Target, a DUF1090 domain-containing protein from Halomonadaceae (possibly one domain of it): MKRQWLGYLSLAAVWSVLPLQFSHAADVLCEDKTLNLRQQLEYAQTYDNQQRIRGLQRALQSIEKNCTNERVLAEAAEKVRESEEEVSERELELEHALRDGDEDKIQKRREKLAEEVRELEEHIQELHSLQHRLNE

Starting binder, a nanobody (VHH) of 119 residues: QVQLVESGGGLVQPGGSLRLSCAASGSSFLALAFGWYRQAPGEQRESVASMGLVGRTDYADSVKGRFTISRDNAKNTVALQMNSLKPEDTAVYYCHATHLVAPSQTDYWGQGTQVTVSS

Computed backbone of the complex, before any changes:
């Protein structure tokens, strides 16, 4: 039964494969972001924070116009790349402190590097979670 | 605690290629810097290639342009692609990891894999 799907996919490769890639018609990652922003909006309305209310309304409108699963993934991937740059910089700072032999600087640089590694792990886990969400 | 297991060694003719692989298990892999070392009979163990947490690489002059270190964080593996092999590359190759953010720097070593380059 499942082997028949592979045969049909190869016959359809000329035209219909691209529309199948766009068959993520329900942008589930955008729906998740919308739910989150609506919860934040409800909270801001409880405290009558007009600046935050307007900001959240603009964000919701932007999602309706511009959000796709691909864009949400690209944003998460960019956070990973930016975080990798921060880890690289902190690693070089630790290397310099080790060459200088200043024990207080070495300890501070290790602490900063550990913090940036934890942030990188969080961003990677978020990207993985979004990718997993799409395969549900 | 980190465990390292090498594979991919063997016998190859001069000019040939081999790909070594190192599987790492245990602690967070993003906190590990990796390297490959080698030791020929009667020689001291020497660094061949190293890789930092996010891909900064460094190579011994004798292997630059021929060897490439890489890491796959999804599979928790580190590889050494060795091209244009020469008899002087004959050695036991060791995978090495250093935990950069541990309270005391801790080094981990694999058991080694033999690479032999001969006619």
């Amino acid at each position: 039964m499942k082997r028949q799907w592979l045969g049909y996919l190869s016959l359809a490769a000329v035209w219909s494969v691209l529309p199948l890639q766009f068959s993520h018609a329900a942008d589930v990652l955008c729906e998740d972001k919308t739910l989150n922003l609506r919860q934040q909006l409800e909270y801001a309305q409880t405290y009558d924070n007009q600046q935050r209310i307007r900001g959240l309304q603009r964000a919701l409108q932007s999602i309706e116009k511009n959000c796709t699963n691909e864009r949400v993934l690209a944003e998460a991937a960019e956070k990973v790349r930016e975080s990798e740059e921060e880890v690289s910089e902190r690693e070089l700072e630790l290397e310099h402190a080790l060459r200088d032999g200043d024990e207080d600087k070495i300890q501070k640089r290790r602490e900063k590097l550990a913090e940036e590694v934890r942030e990188l792990e969080e961003h990677i886990q978020e990207l993985h979670s979004l990718q997993h969400r799409l395969n549900e | 605690q980190v465990q390292l297991v090498e594979s991919g060694g063997g016998l190859v003719q001069p000019g040939g290629s081999l790909r070594l692989s190192c599987a790492a298990s245990g602690s967070s892999f993003l906190a590990l810097a990796f390297g490959w070392y080698r030791q020929a009979p009667g020689e001291q163990r020497e660094s061949v290639a190293s890789m930092g947490l996010v891909g900064r690489t460094d190579y011994a002059d004798s292997v630059k342009g021929r060897f490439t270190i890489s890491r796959d964080n999804a599979k928790n593996t580190v590889a050494l692609q060795m091209n244009s092999l020469k008899p002087e590359d004959t050695a036991v190759y060791y995978c090495h990891a250093t935990h950069l953010v541990a309270p005391s720097q801790t080094d981990y070593w694999g058991q080694g894999t033999q690479v032999t380059v001969s006619s």

The site is a helical surface of the target, where hydrophobic residues such as Val87, Leu113 and Ile124 lie among glutamates. Every structure and binding outcome described here is a computational prediction, not a measurement. Residues are numbered sequentially along each chain, without an antibody numbering scheme.

In the starting model, the binder's CDR1 places Ser28 and Leu30 near target Glu121. In CDR2, Leu53 lies against target Val87, Glu91 and Leu113, with a backbone hydrogen bond to Glu91, and Val54 and Arg56 contact the surface nearby. In CDR3, Leu100 meets target Glu91, while Val101 rests on Leu113 and Ala114. Each mutant is made from, and compared with, the incumbent, the best design so far.

## Mutant 1: L30G/V54A

With L30G/V54A, the modelled interaction gets weaker, and the complex has no reliable pose. In the incumbent, binder Leu30 packs against target Leu120, Glu121 and Ile124, and binder Val54 against Glu84, Val87 and Ser88. Both changes remove hydrophobic bulk, which probably costs packing, although this mutant cannot separate their effects.

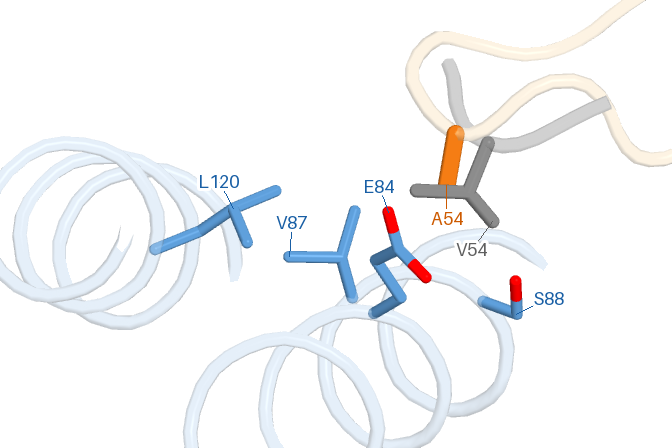
V54A near target Glu84, Val87 and Ser88, with the old side chain in gray, the new one in orange and target residues in blue. Dashes in these pictures mark polar contacts in a single prediction; the description keeps to bonds found in a majority of the models.

## Mutant 2: A31L/V54L

A31L/V54L weakens the modelled interaction. Binder Ala31, in CDR1, only grazes target Val117, while Val54 already sits against the helix. Leucine is larger than either and may crowd the interface, but the mutant's placement is too uncertain to show a clash at either position.

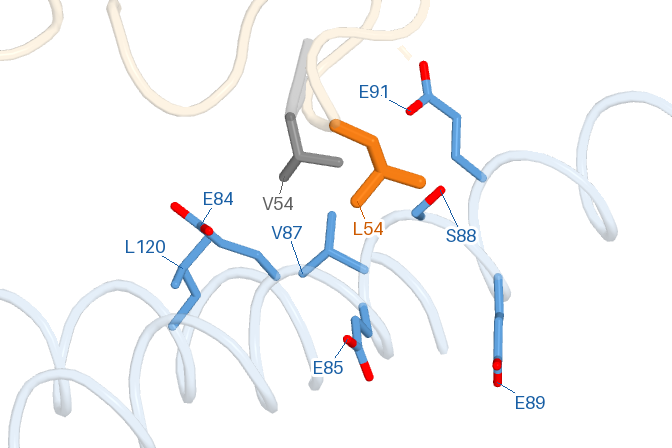
V54L near target Glu84, Val87 and Ser88, with the mutant laid onto the incumbent's pose.

## Mutant 3: L30G

L30G alone gives a weaker modelled interaction, again without a dependable binding mode. Glycine has no side chain to cover target Leu120 and Ile124, and it makes the loop more flexible. This single change suggests that binder Leu30 is an anchor, and its loss could account for mutant 1 without any contribution from V54A.

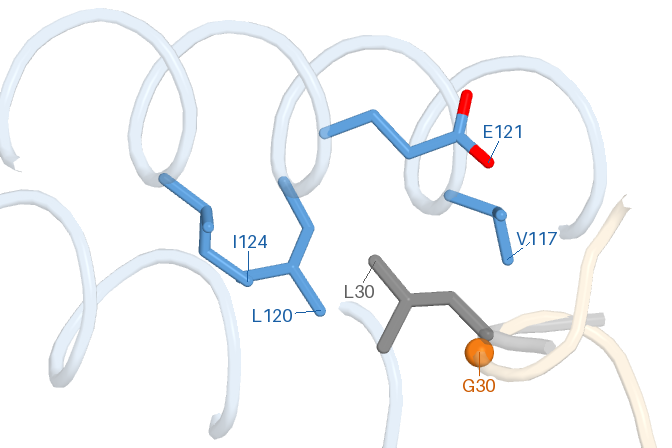
L30G near target Leu120, Glu121 and Ile124, with the mutant laid onto the incumbent's pose.

## Mutant 4: V54Y

The modelled interaction becomes weaker with V54Y. The binder's compact valine lies against target Glu84, Val87 and Ser88, and a long aromatic side chain may fit that stretch of helix poorly. No trustworthy pose emerges to confirm this.

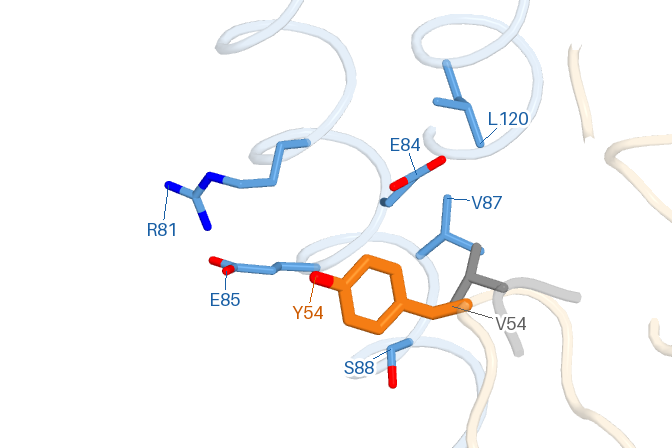
V54Y near target Glu84, Val87 and Ser88.

## Mutant 5: G52P

G52P leaves the modelled interaction weaker and the binder's position unresolved. Binder Gly52 makes only marginal contact with target Glu91, but it directly precedes Leu53. Proline restricts the backbone, so it plausibly distorts the part of CDR2 that presents Leu53 for packing and hydrogen bonding.

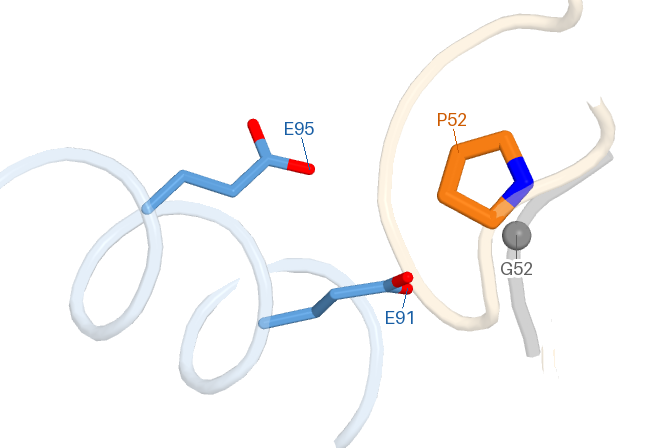
G52P near target Glu91 and Glu95, with the mutant laid onto the incumbent's pose.

## Mutant 6: L30M/R56D

For L30M/R56D, the modelled interaction is weaker, with no credible arrangement of the complex. Binder Arg56 normally packs against target Leu92 and forms a salt bridge with Glu95, so aspartate would bring a negative charge toward an acidic surface. Methionine keeps position 30 hydrophobic but alters its shape. Charge repulsion is a likely explanation, though neither change is isolated.

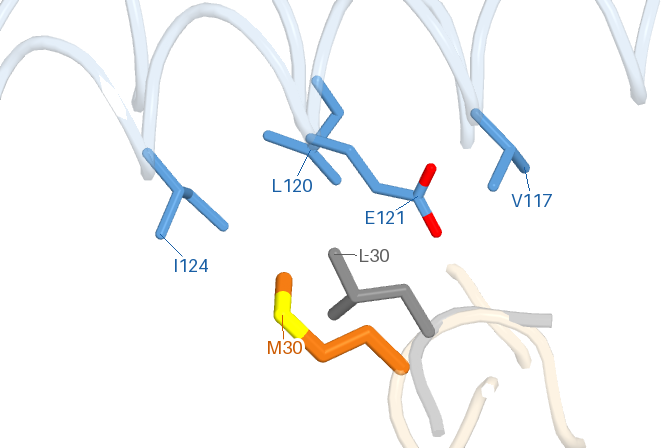
L30M near target Leu120, Glu121 and Ile124, with the mutant laid onto the incumbent's pose.

## Mutant 7: S28R/V54R

S28R/V54R makes the modelled interaction weaker. The changes replace binder Ser28, which hydrogen-bonds to target Glu121, and Val54, which lies beside Glu84. Arginines might seem suited to these acidic neighbours, yet the prediction settles on no clear pose. Their bulk may outweigh any attraction, and either could be responsible.

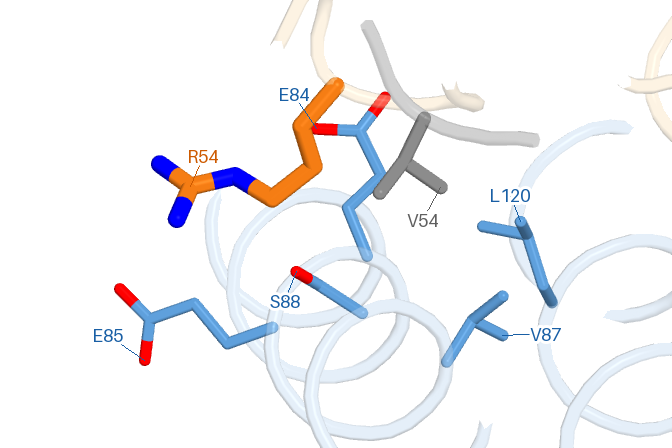
V54R near target Glu84, Glu85, Val87 and Ser88.

## Mutant 8: L30F/A31V

Under L30F/A31V, the modelled interaction weakens and the docking becomes uncertain. These adjacent CDR1 residues face the target patch formed by Val117, Leu120, Glu121 and Ile124. Both replacements are hydrophobic but larger, so shape appears to matter here as well as hydrophobicity. Their separate effects are unknown.

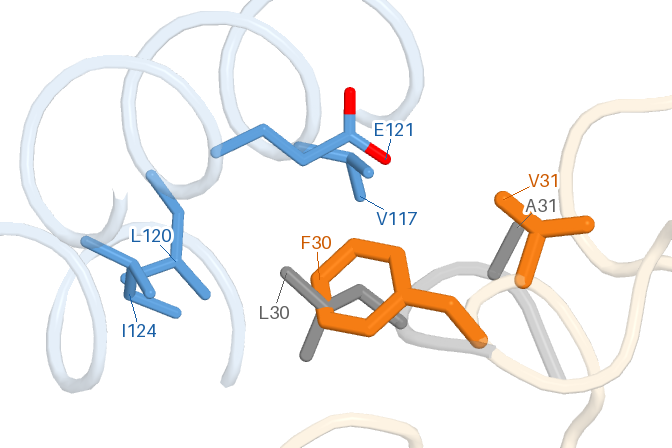
L30F/A31V near target Val117, Leu120, Glu121 and Ile124.

## Mutant 9: S28G/Q105L

S28G/Q105L strengthens the modelled interaction, and this mutant becomes the incumbent. Binder Gly28 has no persistent target contact, so the serine's hydrogen bond to Glu121 appears dispensable. In CDR3, Gln105 only brushes target Arg110, whereas Leu105 packs against target Leu98. The new hydrophobic contact may help, as may a freer CDR1 backbone, but the gain belongs to the pair.

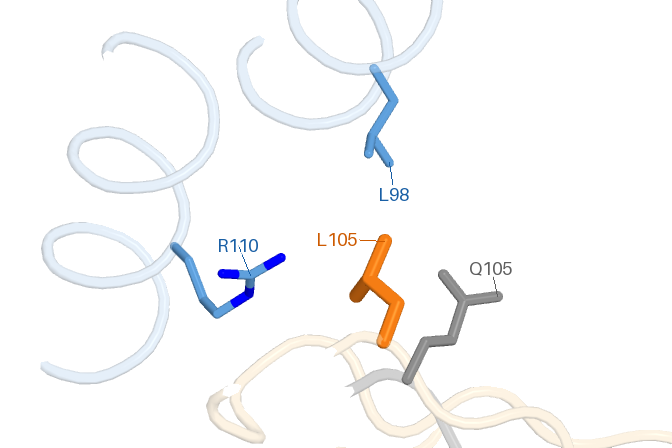
Q105L near target Leu98 and Arg110.

## Mutant 10: A102G

With A102G, the modelled interaction gets weaker, and no pose is predicted with confidence. Binder Ala102, in CDR3, forms a backbone hydrogen bond with target Arg110. Glycine retains the atoms needed for that bond, so the likelier cost is added flexibility next to Leu100 and Val101.

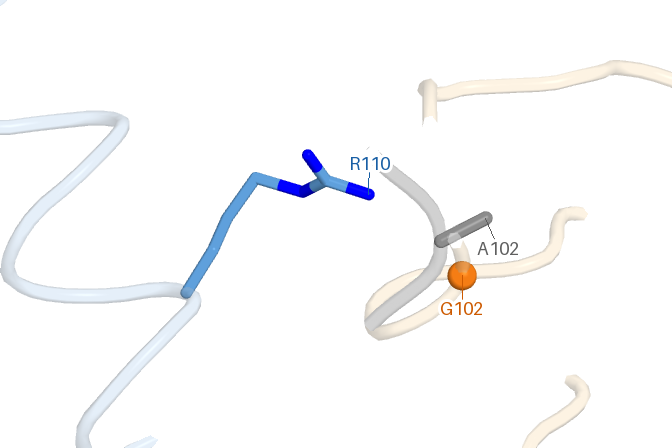
A102G near target Arg110.

## Mutant 11: L105I

L105I leaves the modelled interaction essentially unchanged, and the incumbent stays. Binder Ile105 keeps the leucine's packing against target Leu98 and also lies against Arg110. The extra contact brings no clear benefit, suggesting that this position is not sensitive to exact shape.

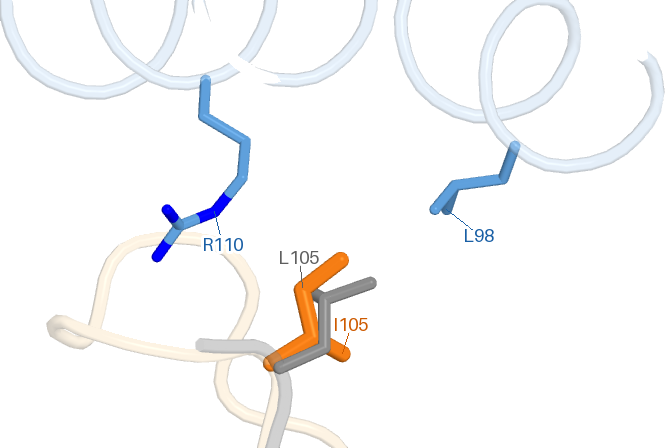
L105I near target Leu98 and Arg110.

## Mutant 12: G55D

The modelled interaction gets stronger with G55D, which is carried forward. Binder Gly55, in CDR2, has no lasting contact with the target, and Asp55 makes only light contact with Ser88. That does little to explain the gain, especially on an acidic surface. Aspartate may instead steady the loop between Val54 and Arg56.

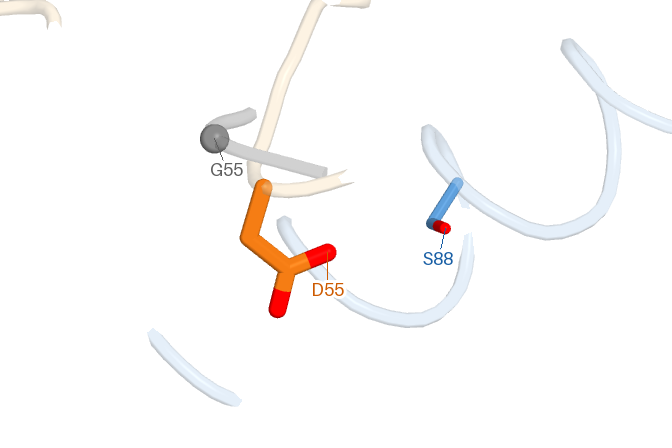
G55D near target Ser88.

## Mutant 13: V54Y

V54Y, now made in the incumbent carrying Gly28, Asp55 and Leu105, gives a much weaker modelled interaction. Binder Tyr54 still packs against target Glu84 and Ser88 but lacks the valine's contact with Val87. Elsewhere, binder Leu30 gains contact with target Leu120, while Arg56 loses its salt bridge to Glu95. The ring seems to shift the binder and give up useful contacts, consistent with the poor fit inferred for mutant 4.

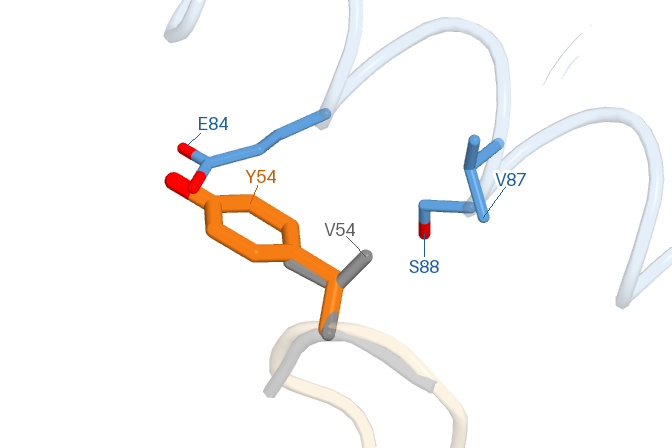
V54Y near target Glu84, Val87 and Ser88.

## Mutant 14: H99D/L105G

H99D/L105G yields a stronger modelled interaction and replaces the incumbent. Binder His99, in CDR3, has no stable target contact, while Asp99 just reaches target Arg110. Their opposite charges may help, although no salt bridge is seen. By this stage binder Leu105 only skims Arg110, as does its replacement, Gly105. Packing against target Leu98 therefore seems unnecessary, but the contacts cannot assign the gain to either change.

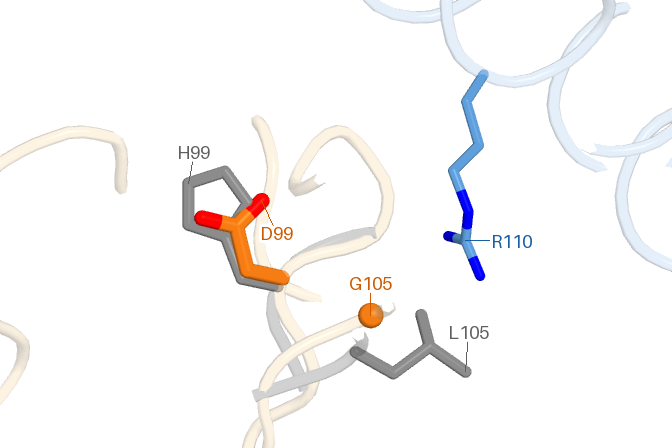
H99D/L105G near target Arg110.

## Mutant 15: R56L/V101Y

R56L/V101Y makes the modelled interaction much weaker, leaving no reliable pose. In the incumbent, binder Arg56 packs against target Leu92 and now forms its salt bridge with Glu91, which leucine cannot do. Binder Val101 fits against target Leu113 and Ala114, where tyrosine may be too large. Either change, or both, could cause the loss.

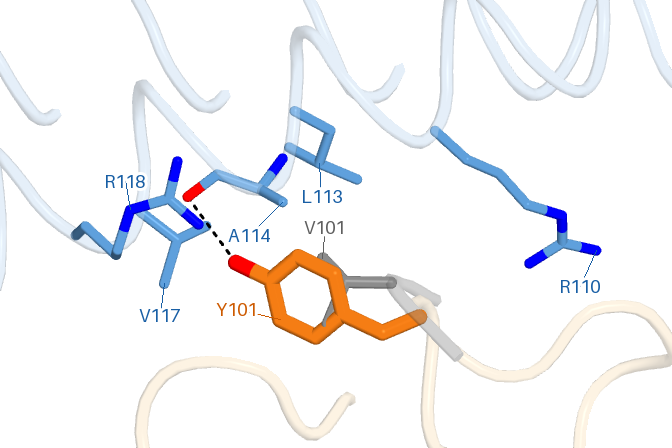
V101Y near target Arg110, Leu113, Ala114 and Val117.

## The resulting design

The best design overall is mutant 14, which differs from the start by S28G/G55D/H99D/Q105G. Its modelled interaction is far stronger than the starting design's, and the interface is predicted with moderate confidence.

Final sequence: QVQLVESGGGLVQPGGSLRLSCAASGSGFLALAFGWYRQAPGEQRESVASMGLVDRTDYADSVKGRFTISRDNAKNTVALQMNSLKPEDTAVYYCHATDLVAPSGTDYWGQGTQVTVSS

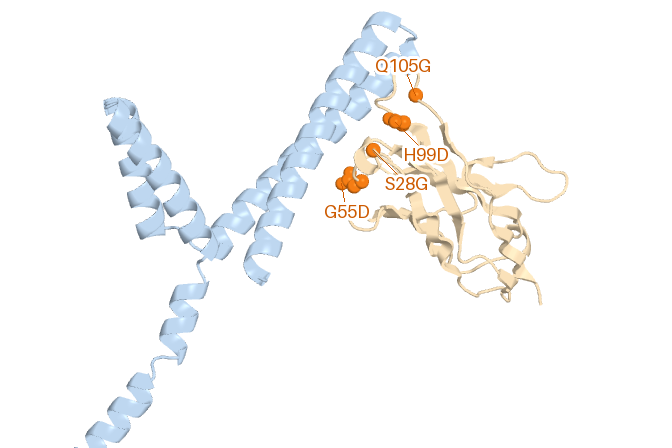
The final complex, with the target in pale blue, the binder in pale orange and the side chains that differ from the start as orange spheres.

## What the predictions favor

The predictions favor a core of modestly sized aliphatic side chains against the target's helices. Binder Leu30 covers target Glu121 and Ile124, Leu53 meets Val87, Glu91 and Leu113, and Val54 lies against Glu84 and Val87. Binder Leu100 packs against target Glu91 and Leu113, and Val101 against Leu113 and Ala114. Backbone hydrogen bonds link Leu53 to target Glu91 and Leu100 to Arg110, though neither leucine is tested by a change.

A positive side chain at binder position 56 appears to suit target Glu91 and Glu95, although arginine is only ever replaced alongside another change. The predicted gains all come from changes around the core: Asp55 on its own, and Gly28, Asp99 and Gly105 as members of pairs.

The clearest things to avoid are glycine at binder positions 30 and 102, proline at 52 and tyrosine at 54. Paired changes also argue, less firmly, against enlarging Ala31 or Val101, or replacing Leu30 or Val54 with other hydrophobic residues.